# Nanobody mutants against the DNA repair protein RadC

The target is RadC from Alcaligenaceae, possibly a single domain of it: MNRPAVVRDFCISLLSHEVVEKCLLLLVNTRHQLIHHEEASRGTLNQTAVYPREIAATALRHNAWGVILAHNHPSGLAQPSLADIQLTQQLRRGLALLDIRLVDHIIVAGATAISLAELGKL

The starting nanobody, numbered sequentially along its chain: QVQLVETGGGLVQPGGSLRLSCTASGFTGDIIVLTWYRQAPGKQRELVAVILTDNDYRNYTDSVRGRFTISRDNTKNMVYLQMNSLKPEDTAVYYCNVNLSESWGQGTQVTVSS

In silico complex, binder last:
């Protein structure tokens, strides 16, 4: 099983039963091993309130090589919204200025998840 | 190099129990996530159970919830999967994983048949 499938299953395990939008931050090292996880936001129904400067600060504190963002769609529809894609691109550009890679953005809907990296939407 | 050794599998009748064990070695840093996966013949590997070491949060795939329990021994770097009320659909090779790594052991076969 490769890295994206393992990450997707983990995100499903943590987010599939959430009834409100919740965003997780996963930090990885250069060997793509998880070194930190935390809840980045909670309570936003149609857009997770994700602040790039806070994500960057957390990544720097942990000396992370890369960041994976994950959030759920309580609606059950895994398709990324335009807002999801725009946030992802904004975050990627901001983290890149600090030499931090946005590795993926995972969207969980029920028991399924999609990877924006696999969709070419980073 | 991360090395994972799964043990405890076997052949059991429906309704039976097994306890799987996994030892992990060769990893760097702290263990923060331990997981069990399984793979039935011709199917994709699926997550079965997860435990987070910082707060002892545990979760399970729906098909095993209430029947399986993940646990760990902090002193021995071991993770366990207690499997009760086993069903034929639980037949699979079971694998553990540490920190969502790409390293896998050989797994341990669980076969549930009447």
């Amino acid at each position: 099983m490769n890295r994206p499938a393992v990450v997707r299953d983990f995100c499903i395990s943590l987010l599939s039963h959430e009834v409100v939008e919740k965003c997780l931050l996963l930090l990885v090292n250069t060997r793509h091993q998880l070194i930190h996880h935390e809840e980045a936001s909670r309570g936003t129904l149609n857009q997770t309130a994700v602040y790039p400067r806070e994500i960057a600060a957390t990544a720097l504190r942990h000396n992370a090589w890369g960041v994976i963002l994950a959030h759920n769609h309580p609606s059950g529809l895994a398709q990324p919204s335009l807002a999801d894609i725009q946030l992802t691109q904004q975050l990627r550009r901001g983290l890149a200025l600090l030499d931090i890679r946005l590795v993926d953005h995972i969207i969980v809907a029920g028991a399924t998840a999609i990877s924006l990296a696999e969709l070419g939407k980073l | 190099q991360v090395q994972l050794v799964e043990t405890g599998g076997g052949l059991v009748q429906p309704g039976g129990s097994l306890r799987l064990s996994c030892t992990a070695s060769g990893f760097t840093g702290d263990i923060i996530v331990l997981t069990w996966y399984r793979q039935a013949p011709g199917k994709q590997r699926e997550l079965v159970a997860v435990i987070l070491t910082d707060n002892d949060y545990r979760n399970y795939t729906d098909s095993v919830r209430g029947r399986f329990t993940i646990s760990r021994d902090n002193t021995k770097n071991m993770v366990y999967l207690q499997m009760n009320s086993l069903k034929p659909e639980d037949t699979a090779v079971y694998y553990c994983n540490v920190n969502l790594s790409e390293s896998w052991g050989q797994g341990t076969q669980v076969t549930v048949s009447s």

All structures and effects here were computed by comparing predicted interfaces, not measured.

## Mutant 1

Tyr57 to Lys in CDR2, with Leu100 to Tyr in CDR3, made the nanobody far less likely to bind, by the model. Tyr57 had rested on target Leu14, and Leu100 on target Val6, Phe10 and Leu34. No reliable pose emerged. Adding charge at one greasy site and bulk at another could each have hurt.

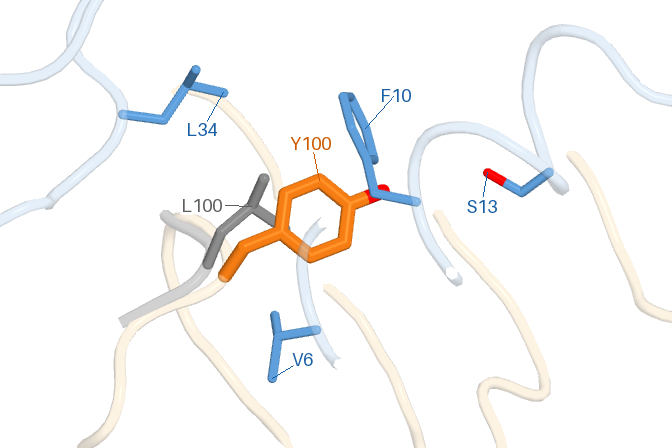
Leu100 to Tyr, overlaid on the earlier pose by target Val6, Phe10 and Leu34, with the old side chain gray, the new one orange and target residues blue. These views use one predicted model apiece and draw its polar contacts as dashes; the text follows the consensus of the predictions, so the two can differ.

## Mutant 2

With Ile32 to Met in CDR1 and Asp54 to Tyr in CDR2, the modelled interaction got much weaker. Ile32 had lain along target strand-side residues Leu34, Ile35 and His36, while Asp54 only grazed target His37. The model could not place this mutant convincingly, perhaps because the longer side chains fitted poorly there.

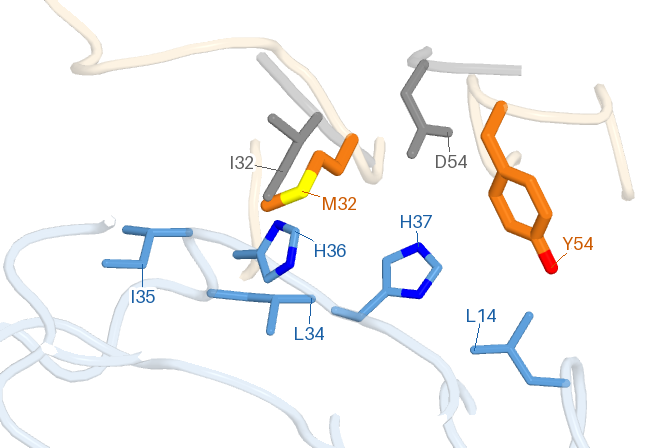
Ile32 to Met and Asp54 to Tyr near target Leu34, Ile35, His36 and His37.

## Mutant 3

Tyr57 to Phe, plus Glu102 to Gln in CDR3, was predicted to be advantageous, and both mutations entered the running best. Phe57 kept the contact with target Leu14, so the hydroxyl seemed dispensable. Gln102 still lay against target Arg3 but gave up the salt bridge. These contacts do not explain the gain.

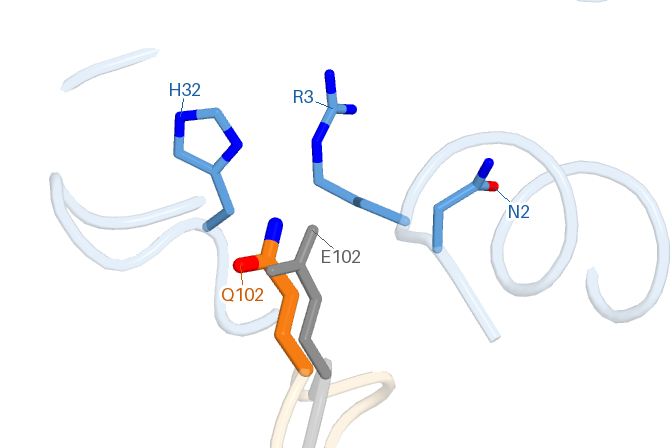
Glu102 to Gln beside target Arg3.

## Mutant 4

Ile32 to Val, with Leu52 to Thr in CDR2, was expected to give a stronger binder and became the running best. Val32 held target Leu34 and Ile35 but released His36. Thr52, like leucine, met target Phe10 and His37.

Elsewhere, framework Tyr37 gained packing and a hydrogen bond with target Asp9, while Leu100 lost target Val6. The smaller side chains may have let the nanobody settle differently.

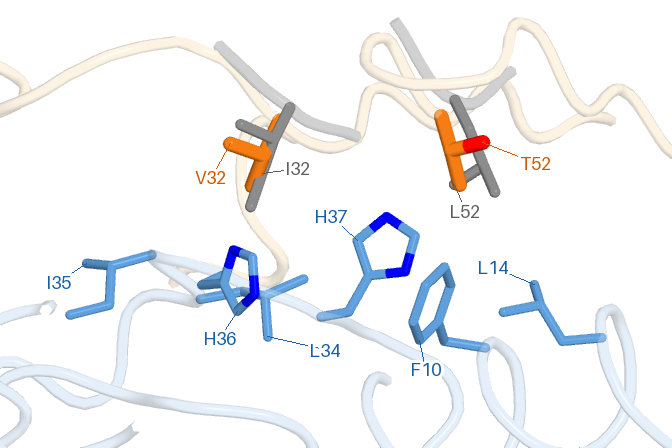
Ile32 to Val and Leu52 to Thr among target Phe10, Leu34, Ile35 and His37.

## Mutant 5

Val50 to Thr and Asp54 to Gln, both in CDR2, were predicted to be tolerated, with little change, and were not kept. Thr50 preserved valine's contact with target Phe10 and added a hydrogen bond to target Ser13. Gln54 reached target His36 and His37, hydrogen bonding to the latter's backbone. The new bonds may only have repaid the cost of taking polar groups out of water.

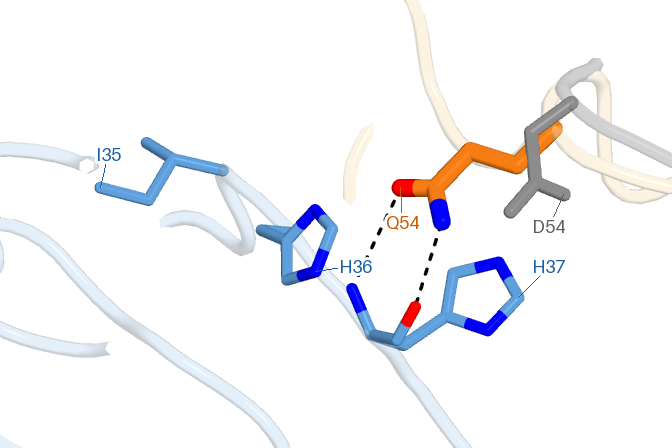
Asp54 to Gln next to target His36 and His37.

## Mutant 6

The model found binding far less likely after Asp54 to Leu and, in CDR3, Ser101 to Gly. Leu54 skimmed target His37, just as aspartate had. Ser101 had packed against target Gln33, whereas glycine merely brushed target Val6. Glycine may have loosened the loop, and leucine added a greasy group with little to cover it.

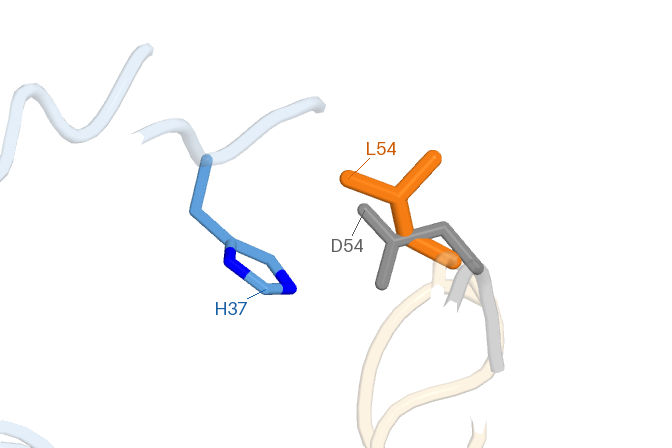
Asp54 to Leu near target His37.

## Mutant 7

Val32 to Trp with Phe57 to Met was predicted to be severely damaging. Val32 had fitted against target Leu34 and Ile35, and Phe57 against target Ser13 and Leu14, but the mutant had no credible pose. Tryptophan was plausibly too large, and flexible methionine may have replaced a flat ring poorly.

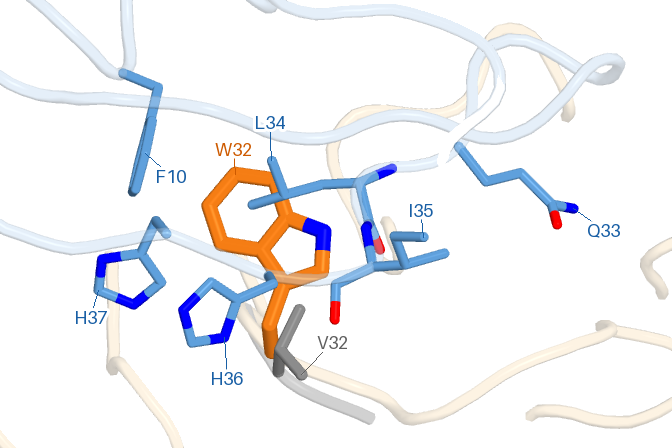
Val32 to Trp, overlaid on the earlier pose by target Leu34, Ile35 and His36.

## Mutant 8

Val32 to Thr and Ser101 to Thr weakened the modelled interaction sharply. Thr32 made only glancing contact with target Leu34 and Ile35, and Thr101 with target Val6 and Gln33. Framework Arg45 also lost target Met1. Threonine is shaped like valine, so its polarity may have been the problem at 32, though the change at 101 could share the blame.

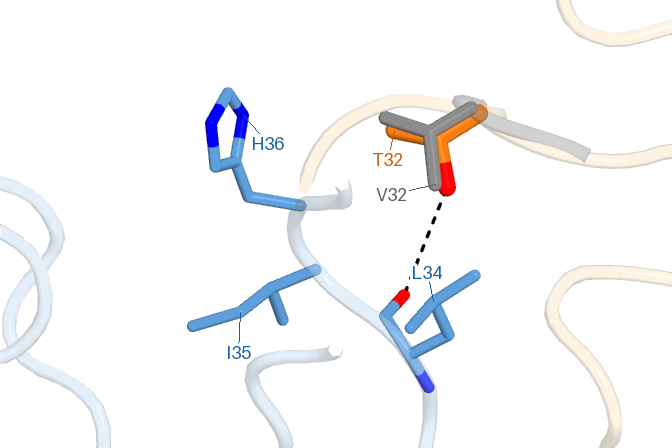
Val32 to Thr beside target Leu34 and Ile35.

## Mutant 9

A much weaker binder was expected from Val32 to Ile with Asn99 to Thr in CDR3. Ile32 kept valine's partners, and Leu100 regained target Val6. Thr99 retained the backbone-to-backbone hydrogen bond with target Leu34 but packed against target Gln33 instead of Leu34. Since the starting design had accommodated Ile32, Thr99 was the likelier cause, although the contacts hardly explain so large a drop.

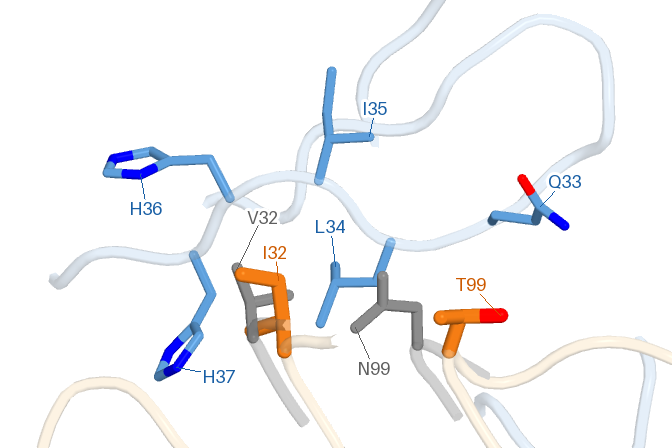
Val32 to Ile and Asn99 to Thr by target Gln33, Leu34 and Ile35.

## Mutant 10

Thr28 to Arg in CDR1, together with Thr52 to Arg, left binding far less likely in the model. Thr28 had scarcely reached target Gln33, while Thr52 sat against target Phe10 and His37. No dependable pose was found. A long, charged side chain probably suited the snug site at 52 badly.

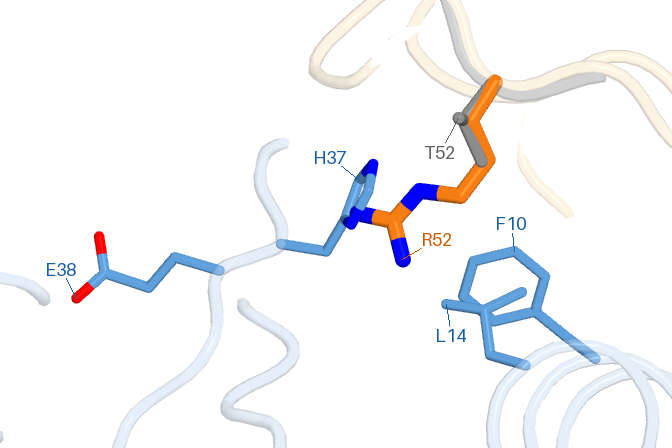
Thr52 to Arg, overlaid on the earlier pose by target Phe10 and His37.

## Mutant 11

For Val32 to Ile with Thr52 to Gln, the modelled interaction was much weaker. Ile32 recovered target His36, and Leu100 recovered target Val6. However, Gln52 kept only target His37, losing Phe10, and the nanobody's Tyr37 lost its hydrogen bond to target Asp9. Leucine and threonine had both reached Phe10, suggesting that 52 needed a nonpolar group near that ring.

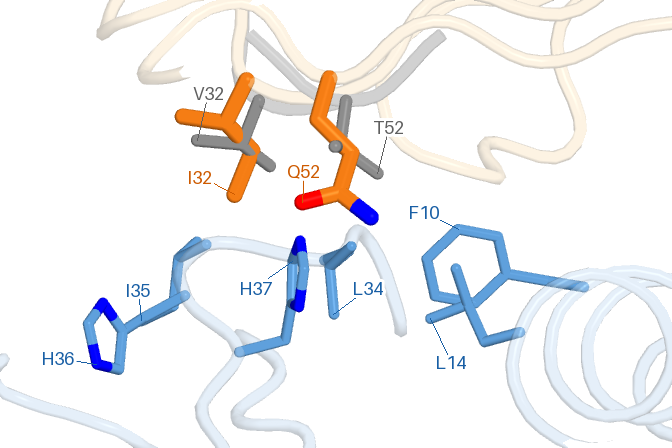
Val32 to Ile and Thr52 to Gln among target Phe10, Leu34, His36 and His37.

## Mutant 12

Thr52 to Tyr and Ser101 to Tyr were predicted to be highly damaging together. The small originals had touched target Phe10 and His37 (from 52) and target Gln33 (from 101). With two rings in their place, the pose was uncertain, possibly through crowding.

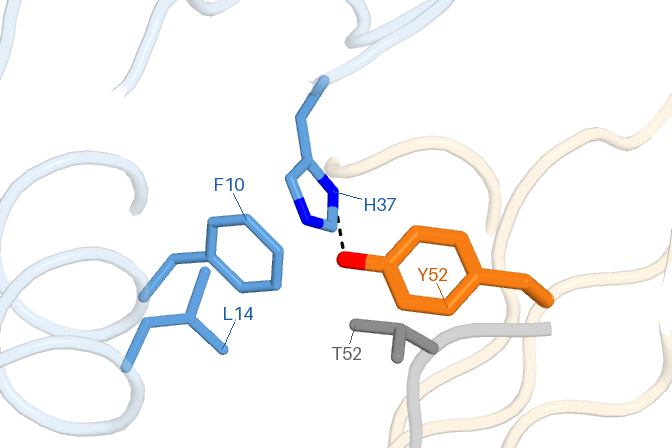
Thr52 to Tyr near target Phe10 and His37.

## Mutant 13

Val33 to Ala in CDR1, with Phe57 to Lys, was expected to bind far more weakly. Ala33 kept target Phe10 but no longer reached Leu34. Lys57 traded packing on target Ser13 and Leu14 for a place near target Lys22, where like charges would repel. Leu100 regained target Val6, but framework Trp104 lost it, and Tyr37 lost its hydrogen bond to target Asp9.

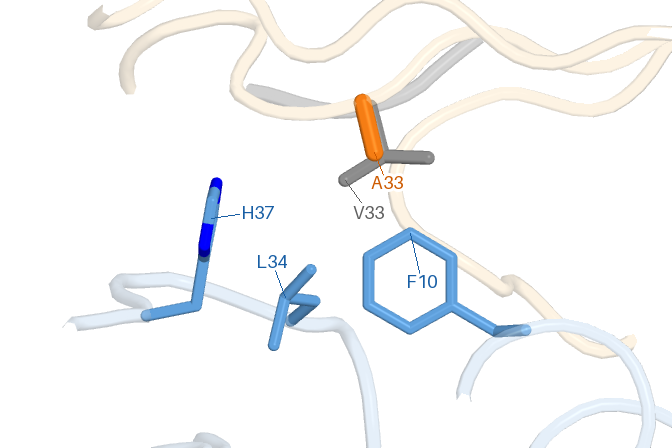
Val33 to Ala by target Phe10 and Leu34.

## Mutant 14

After Leu100 to Ala and Gln102 to Glu, the model rated binding far less likely. Leu100 had covered target Phe10 and Leu34, and Gln102 had met target Arg3, but the mutant could not be placed reliably. Glu102 had been compatible with the starting pose, which pointed to the loss of leucine's hydrophobic bulk.

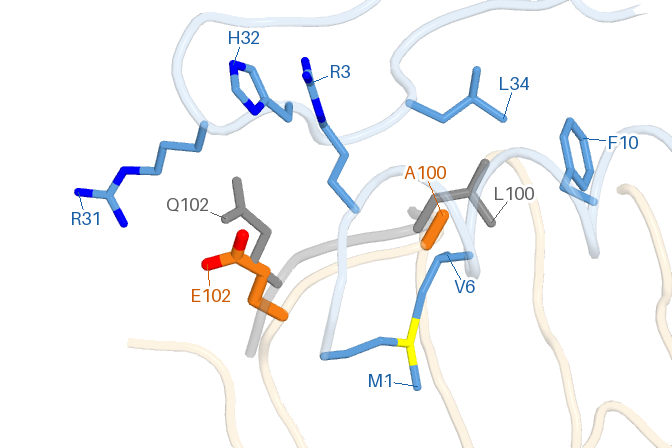
Leu100 to Ala and Gln102 to Glu near target Arg3, Phe10 and Leu34.

## Mutant 15

Asp54 to Tyr with Gln102 to Ser produced a much weaker modelled interaction. Aspartate had been at the edge of target His37 and glutamine against target Arg3, and no trustworthy pose remained. Tyr54 had also appeared in mutant 2, making it a suspect, though it was never tested alone.

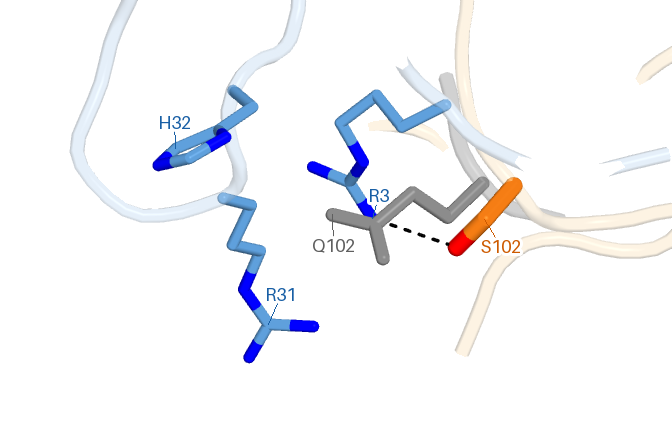
Gln102 to Ser near target Arg3.

## Mutant 16

The pairing of Phe57 to Asp and Leu100 to Val was predicted to be very damaging. It put a charge where a ring had met target Ser13 and Leu14, and shortened the side chain covering target Phe10 and Leu34. Either could explain why the model found no convincing pose.

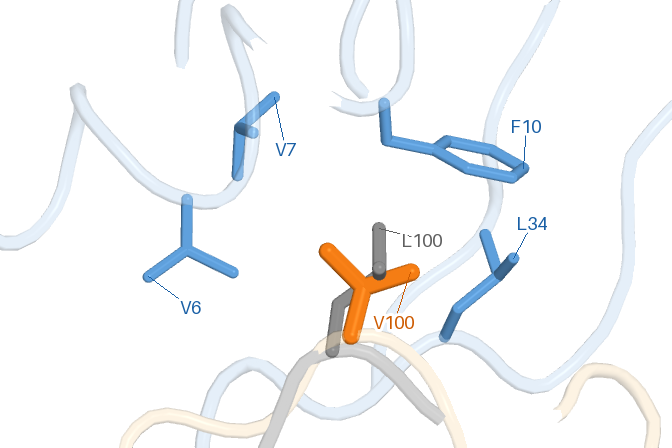
Leu100 to Val by target Val6, Phe10 and Leu34.

## Mutant 17

Val32 to Phe with Leu100 to Val was expected to make a far weaker binder. Both original residues had touched target Leu34 before the pose became unreliable. The replacements were still hydrophobic, so shape probably mattered: phenylalanine may have been too bulky, or valine too short.

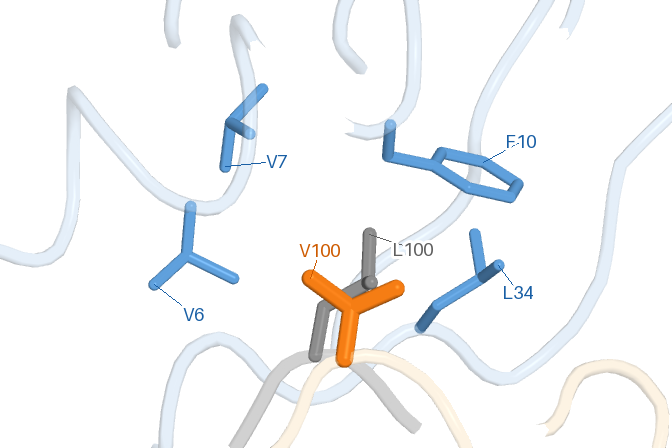
Leu100 to Val near target Phe10 and Leu34.

## Mutant 18

Asn59 to Tyr in CDR2, with Gln102 to Asp, strengthened the modelled interaction, and both joined the running best. Asn59 had hydrogen bonded to the backbone of target Ser13, whereas Tyr59 packed against that residue. Asp102 drew back to a light touch on target Arg3, and Leu100 regained target Val6. Better packing may have outweighed the lost bond, but neither mutation was isolated.

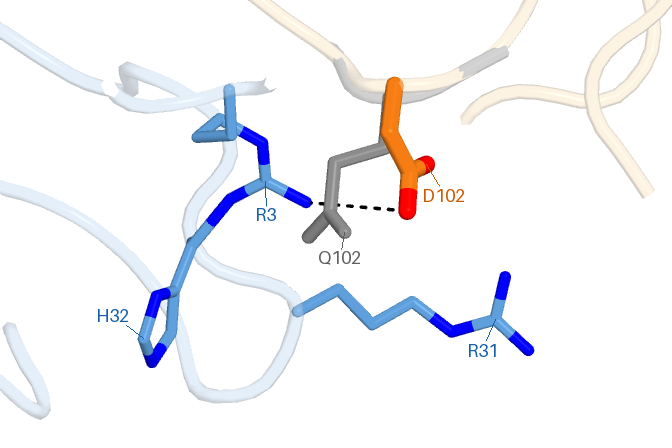
Gln102 to Asp beside target Arg3.

## Mutant 19

Asn99 to Val and Leu100 to Asp made binding far less likely, by the model. The pose shifted, and Val99 moved onto target Val6 and Val7, losing the backbone hydrogen bond to target Leu34. Asp100 left target Val6, Val7, Phe10 and Leu34 and only grazed His32, as might be expected of a charge facing a greasy patch. Phe57 picked up target Phe10, but framework Tyr37, Arg45 and Trp104 all lost target Met1.

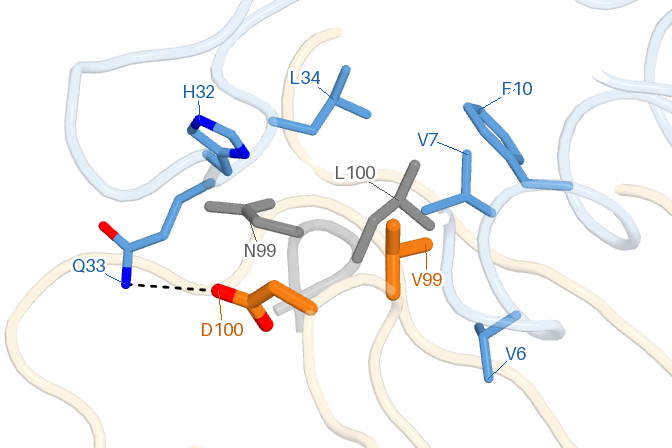
Asn99 to Val and Leu100 to Asp near target Val6, Val7, Phe10 and Leu34.

## What the predictions favored

Mutant 18 was best overall, with a confidently modelled interface and far stronger predicted binding than the start. It carried Ile32 to Val, Leu52 to Thr, Tyr57 to Phe, Asn59 to Tyr and Glu102 to Asp.

Its sequence: QVQLVETGGGLVQPGGSLRLSCTASGFTGDIVVLTWYRQAPGKQRELVAVITTDNDFRYYTDSVRGRFTISRDNTKNMVYLQMNSLKPEDTAVYYCNVNLSDSWGQGTQVTVSS

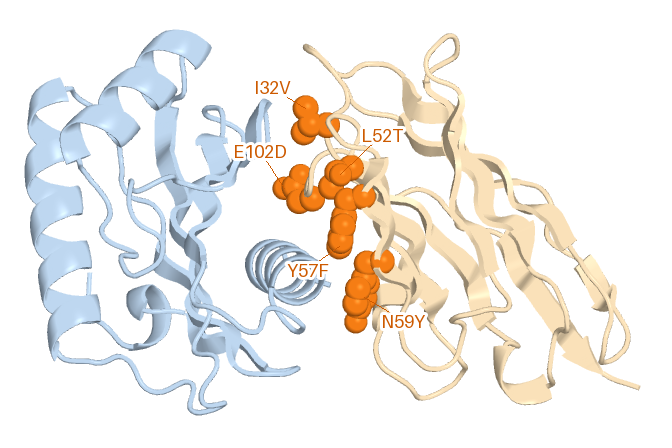
The final complex, with the target pale blue, the nanobody pale orange and side chains that differ from the start as orange spheres.

The predictions favored hydrophobic cover for target Val6, Val7, Phe10 and Leu34, centered on the nanobody's Leu100 and supported by Val33 and Val50. Asn99 paired its backbone with target Leu34. Framework Tyr37, Arg45, Leu47 and Trp104 together held target Met1, Val6 and Asp9.

Around that core, the model preferred a compact aliphatic residue at 32, a small one able to reach target Phe10 at 52, and aromatic rings at 57 and 59 against target Ser13 and Leu14. Polar residues suited 54, where Asp ended up hydrogen bonding to target His37, and a salt bridge from 102 was unnecessary.

Because mutations came in pairs, the warnings are inferences. The predictions argued against replacing Leu100, Asn99 or Ser101, shrinking Val33, putting bulky or long polar side chains at 32 or 52, placing Leu or Tyr at 54, and swapping the ring at 57 for a charged or flexible residue.